Side-chain replacements in a minibinder against Csm2

The site on Csm2, a protein of bacterial type III-A CRISPR systems, posed a mixed chemical problem. Its largely helical surface placed aromatic and aliphatic side chains beside charged ones, so a binder had to cover nonpolar patches without leaving polar groups buried and unpaired. Nothing was measured in the laboratory: every structure, and the verdict on every replacement, came from a computer prediction of the interface.

Target sequence: MTERPAEPFRDRWARLSVCEQMANIGSEVGRGLNWRNKGNEDQSRKAVIRALDLLNLSLDTVRPFSRLKEFARLREALVDYFFESNQFASSEKLWRSYFDHFNYFARRNR

Starting binder, 77 residues: METLIEFLEEIEERDPERAIFILFHYPFLQQAFVAMLRRGEEPTFENFVRAVERKLPEDIREKFTEEELERIFRILA

Backbone model:
Amino acid sequence: MTERPAEPFRDRWARLSVCEQMANIGSEVGRGLNWRNKGNEDQSRKAVIRALDLLNLSLDTVRPFSRLKEFARLREALVDYFFESNQFASSEKLWRSYFDHFNYFARRNR
Amino acid sequence: METLIEFLEEIEERDPERAIFILFHYPFLQQAFVAMLRRGEEPTFENFVRAVERKLPEDIREKFTEEELERIFRILA
């Protein structure tokens, strides 16, 4: 391999703090919300799928293992809101506020 | 009137992992509060705790102290 990244993205992701991981996931969720508000369901779905891919990576790399349940429940709630019946009764305002809190904690000490 | 950020910053001083745990579950606690209201139940702490027990798995619910739930209830109310 003559043009490899020095470090796989998975390893770089795993070294991010939980708040940093959630801030990145939240960026994609926010894009999904923005596209939905513009009536572009195709772009909304693509953004949310990127968010879910990052969340799947968090599930695969998480330490401590107790956080697995937290990421799994988040994934379930996002799928419910964007792709199913919203049985959890989430709202756009809830999602924006939720991820903004993680942004706050991720950026405060940088 | 205490905000979520103020509450979490207080917790973080002693236990950063605890603050993250609470933050992760906060939307489900908020949803439990909303579900309580949708059922026509009075927004009391007792009714909120029952709503949380319906929403969260028992092993997660048991990890919250009564004091934490009461402070979260006041934030949501």

In the starting model, binder helix 1 lay along target H101, Y104 and F105, while helix 2 extended from target V18 and R67 past Y98 to F88. Each mutant was made from the running best, initially this design, and compared with it.

The L23E/P27K/Q30R mutant was expected to be a far weaker binder. In helix 2, L23 had rested against target H101, F102 and F105, P27 against L94 and Y98, and Q30 against L94. The mutant could not be placed reliably on the target. Burying charges on this mostly nonpolar surface was probably costly, although no single replacement could be blamed.

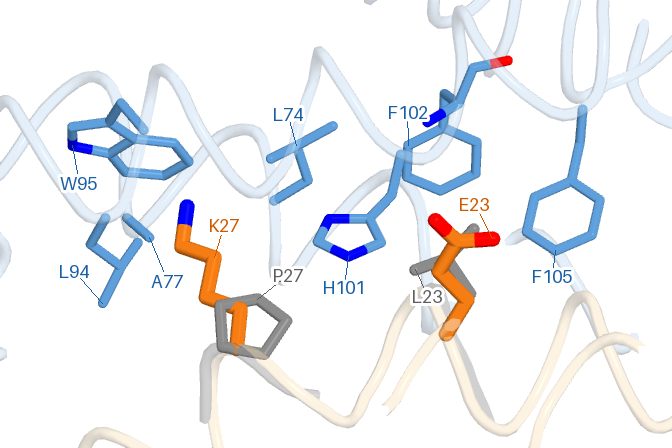
L23E and P27K, laid onto the earlier design's pose near target L94, W95, H101, F102 and F105, with old side chains gray, new ones orange and target residues blue. These views use one predicted model apiece and draw its polar contacts as dashes; a bond that most other predictions lack is treated as absent in the text.

With L4Q, the modelled interaction became weaker. The helix 1 leucine had touched target H101, and glutamine kept that contact and added a hydrogen bond, while binder I20 lost touch with target R67. The new bond may not have repaid the cost of stripping water from an amide.

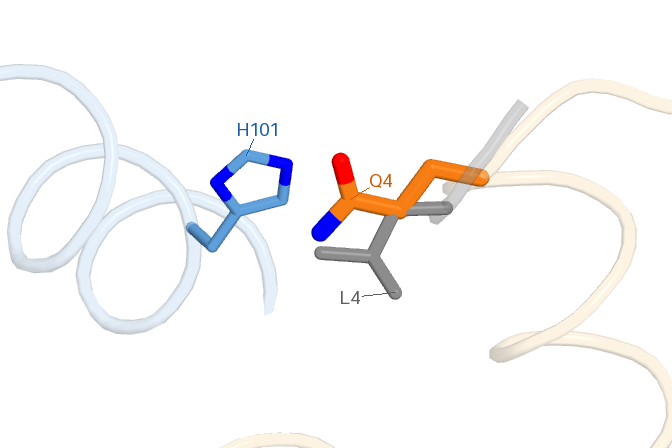
L4Q beside target H101.

I60V left the predicted interaction about the same. Neither side chain at this helix 4 position made lasting contact with the target, which probably explained why removing one carbon mattered so little.

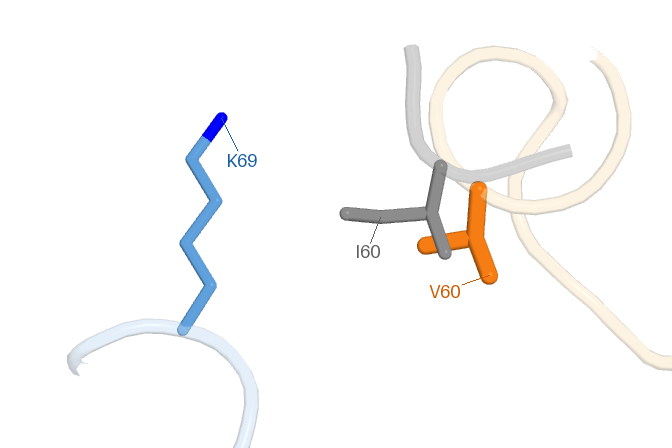
I60V, shown with target K69.

L8R was computed to be highly unfavorable. L8, in helix 1, had lain against target F105, and with arginine no dependable binding arrangement emerged. A long, charged side chain presumably fitted poorly where leucine had covered an aromatic ring.

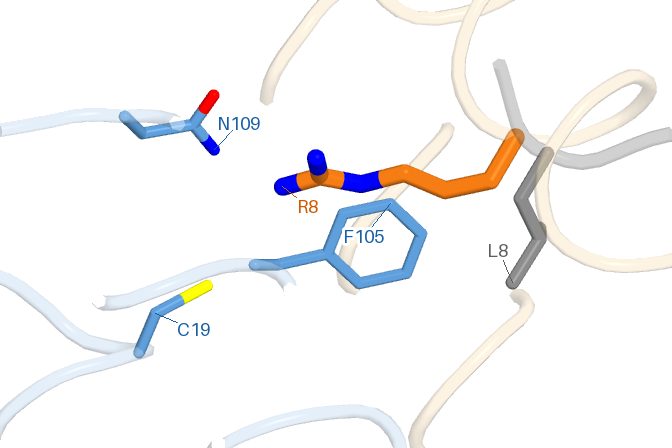
L8R with target C19, F105 and N109.

The modelled interaction grew stronger with E12M/F24M/H25N, which became the running best. In helix 1, M12 gave up the glutamate's salt bridge to target R108 and met F105. In helix 2, M24 kept the phenylalanine's contacts with target M22, E70, F71 and F102 and its backbone hydrogen bond to Y98, but touched R67 in place of V18. N25 hydrogen-bonded to target E70, which histidine had only leaned against. A flexible methionine and a paired amide may have fitted better, but this mutant could not apportion the credit.

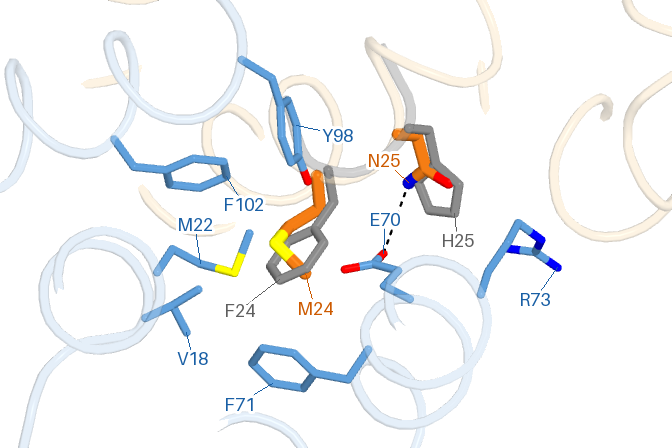
F24M and H25N among target V18, M22, E70, F71, R73, Y98 and F102.

I5L/F21Y/P57K had no clear effect on predicted binding. L5, in helix 1, added target F105 to its contacts with H101 and Y104. Y21, in helix 2, settled against target E70, which phenylalanine had only grazed, while loop residue K57 lost the proline's contact with R73. Among other shifts, binder L56 reached R73 and binder D59 lost its salt bridge to target K69. Gains and losses may have cancelled, and the replacements were not kept.

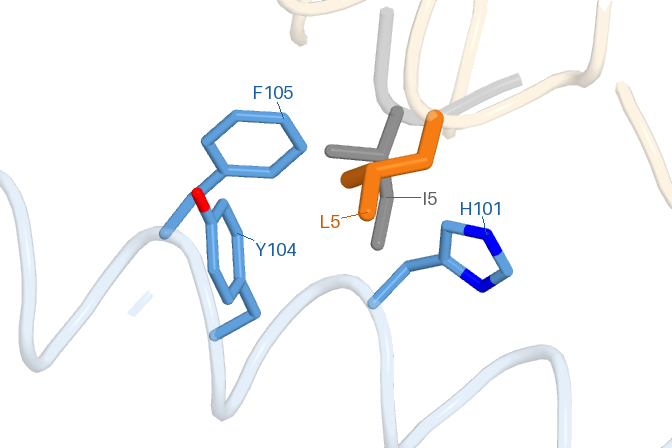
I5L against target H101, Y104 and F105.

The reversion M12E was computed to be neutral. Glutamate retained the methionine's contact with target F105 and restored the salt bridge to R108. M12 stayed in the running best, but the result suggested that the earlier gain had come mainly from F24M, H25N or both.

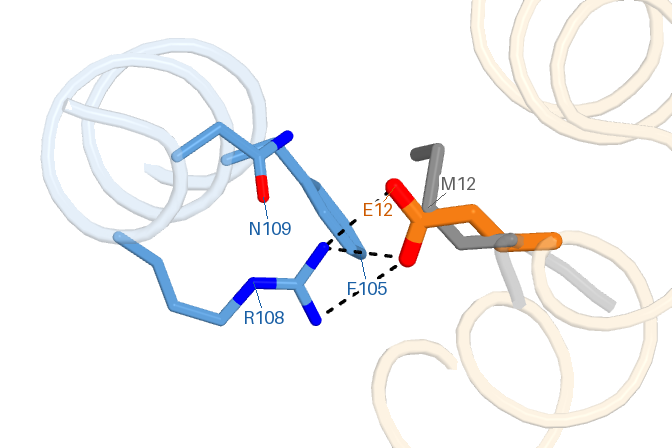
M12E near target F105, R108 and N109.

P27L was expected to give a stronger binder and was carried forward. Leucine kept the proline's contacts with target L94 and Y98 and also reached W95. Binder N25 sat closer against target E70, while binder F28 lost A77. The added nonpolar contact may have helped, as may the removal of a proline, which cannot donate a backbone hydrogen bond within helix 2.

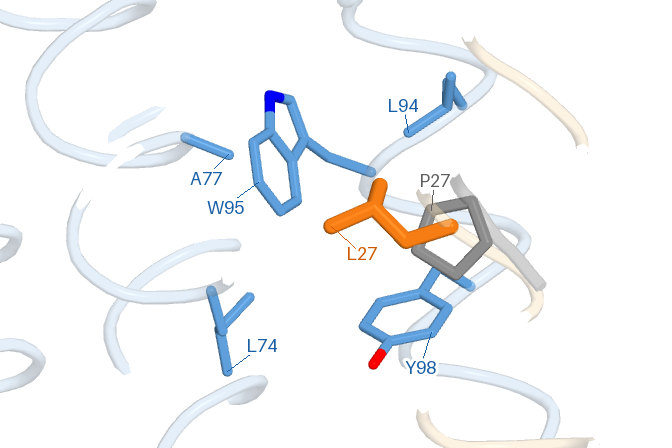
P27L among target L74, A77, L94, W95 and Y98.

Predicted binding was essentially unchanged by I20L, which was not adopted. Both isomers touched target V18 from helix 2, so the position of the branch seemed unimportant.

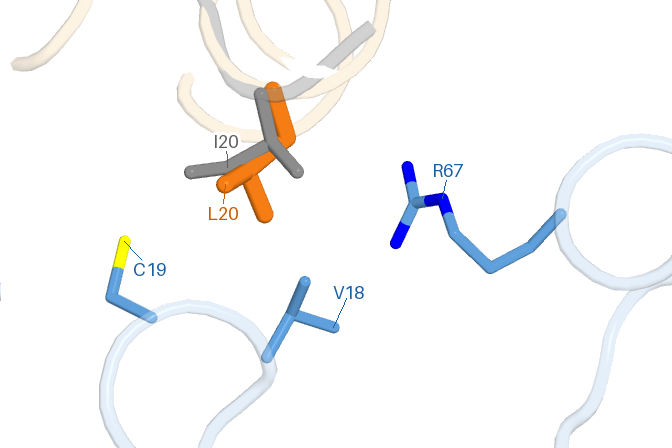
I20L with target V18, C19 and R67.

E9L made little difference to the modelled interaction. The helix 1 glutamate had hydrogen-bonded to target Y104, formed a salt bridge with R108 and touched F105. Leucine remained against F105 and R108 without either polar bond. Such bonds may have been worth little where water could compete for them. E9 was retained.

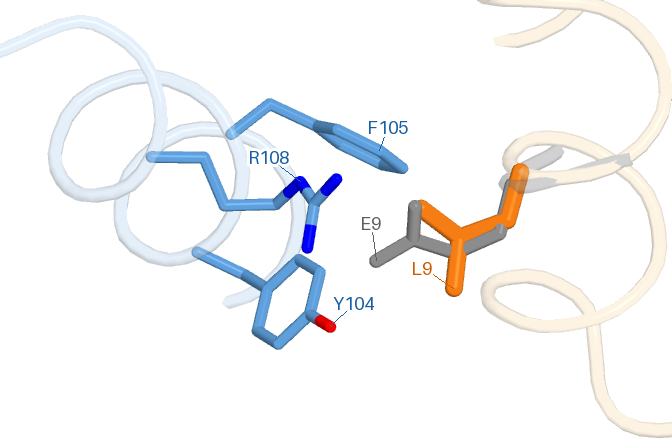
E9L beside target Y104, F105 and R108.

The L27F mutant was expected to bind about as well as the running best, and did not displace it. The ring kept target L94, W95 and Y98 and added S90. Binder F28 gained target A77 and F88, and binder Q31 traded its hydrogen bond to S90 for one to the F88 backbone. Extra bulk thus appeared to be tolerated but unrewarded.

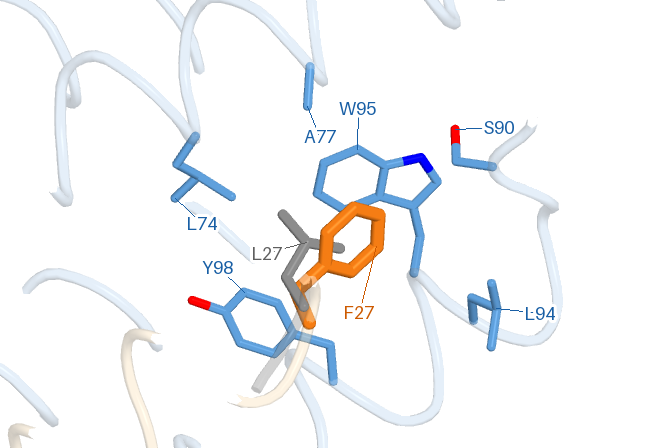
L27F among target L74, A77, S90, L94, W95 and Y98.

L27T was computed to be favorable and became the running best. Threonine touched only target Y98, giving up L94 and W95. However, binder Y26 now lay against target Y98 and H101, and F28 regained A77, although N25 eased away from E70 and Q31 lost its bond to S90. The smaller side chain may have let helix 2 seat differently and engage Y26. Since leucine and threonine both outperformed proline, and phenylalanine only matched leucine, helix geometry seemed a better explanation than nonpolar bulk.

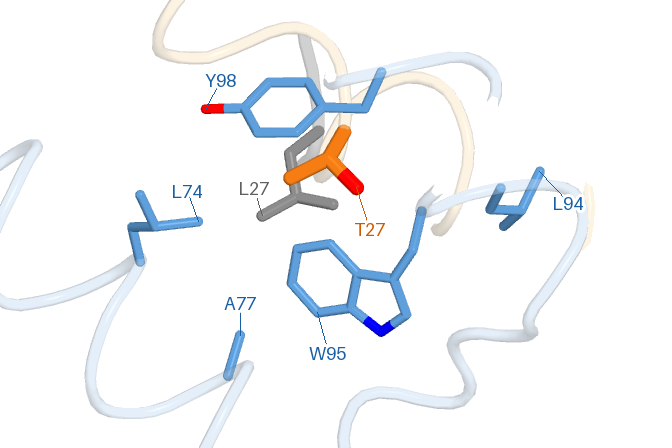
L27T with target L74, A77, L94, W95 and Y98.

Q30V weakened the modelled interaction. Valine kept the glutamine's contact with target L94 but could not replace its hydrogen bond to S97. Binder Q31 recovered its bond to S90, yet I5 and L23 lost target F105, and Y26 lost H101. The glutamine's bond may have helped hold helix 2 in position.

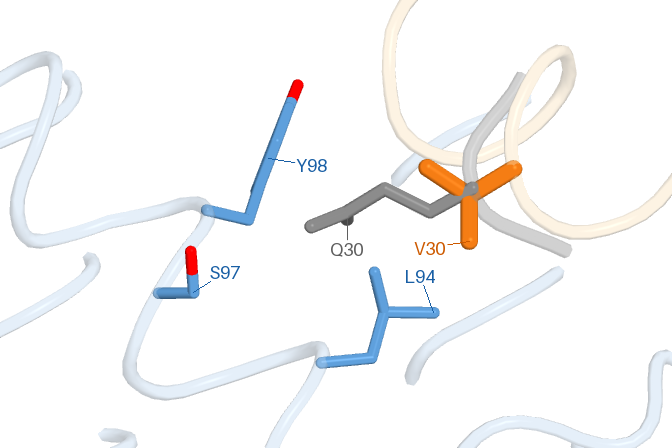
Q30V near target L94, S97 and Y98.

I20L, made in this newer background, was again computed to be neutral and was not kept. Leucine held target V18 but not R67, and binder M24 lost a contact with V18. These contacts apparently contributed little.

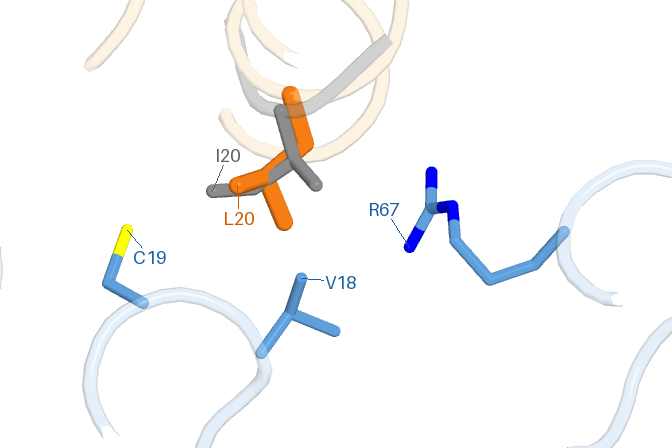
I20L alongside target V18, C19 and R67.

L56I was expected to yield a weaker binder. Both side chains only brushed target R73 from a binder loop, so the direct contact did not explain the result. Binder F21 gained target E70, but Y26 lost Y98 and H101, and F28 lost F88. Branching nearer the backbone may have altered the loop and shifted helix 2 indirectly.

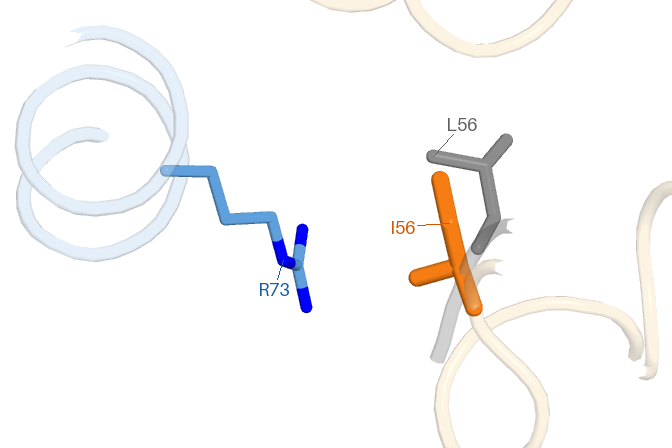
L56I next to target R73.

With L23I, the modelled interaction became much weaker. Isoleucine still touched target F102 and F105 but no longer H101, and binder Y26 lost Y98. Because the two side chains are isomers, this aromatic cluster appeared to require leucine's shape as well as its nonpolar character.

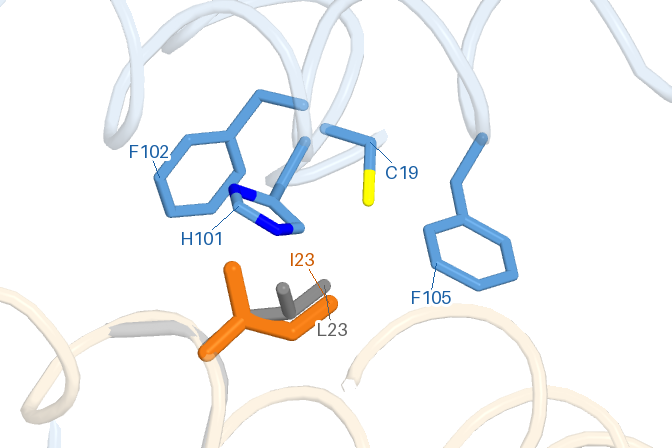
L23I among target C19, H101, F102 and F105.

The best design overall carried E12M/F24M/H25N/P27T. Its interface was predicted with confidence, and it was expected to be a far stronger binder than the starting design.

Final binder: METLIEFLEEIMERDPERAIFILMNYTFLQQAFVAMLRRGEEPTFENFVRAVERKLPEDIREKFTEEELERIFRILA

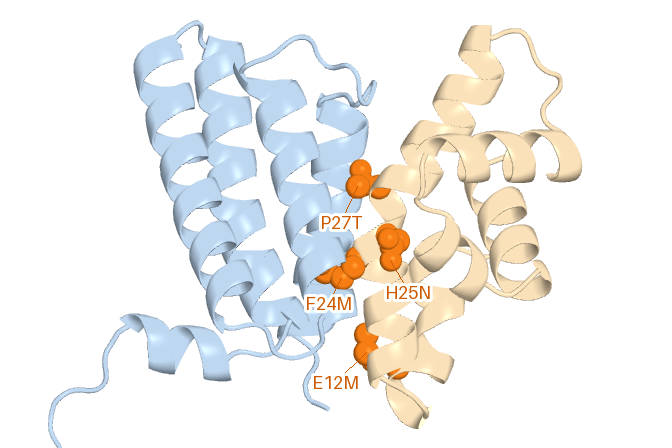
The whole final complex, with the target pale blue, the binder pale orange and side chains that differ from the start shown as orange spheres.

Overall, the predictions favored nonpolar coverage of target H101, F102 and F105 by leucines at binder positions 4, 8 and 23, with 8 and 23 the most sensitive. Along helix 2, they favored the pairing of M24, against target M22, F71 and F102, with N25, bonded to E70. They also favored a small threonine at 27, with binder Y26 resting on target Y98 and H101, and a glutamine at 30 able to reach target S97. Binder positions 9, 12, 20 and 60 tolerated the alternatives tried, and individual salt bridges to target R108 appeared dispensable. The features to avoid, by these predictions, were charge against the nonpolar patches, an amide at 4, proline at 27, valine at 30, and isoleucine in place of leucine at 23 or 56.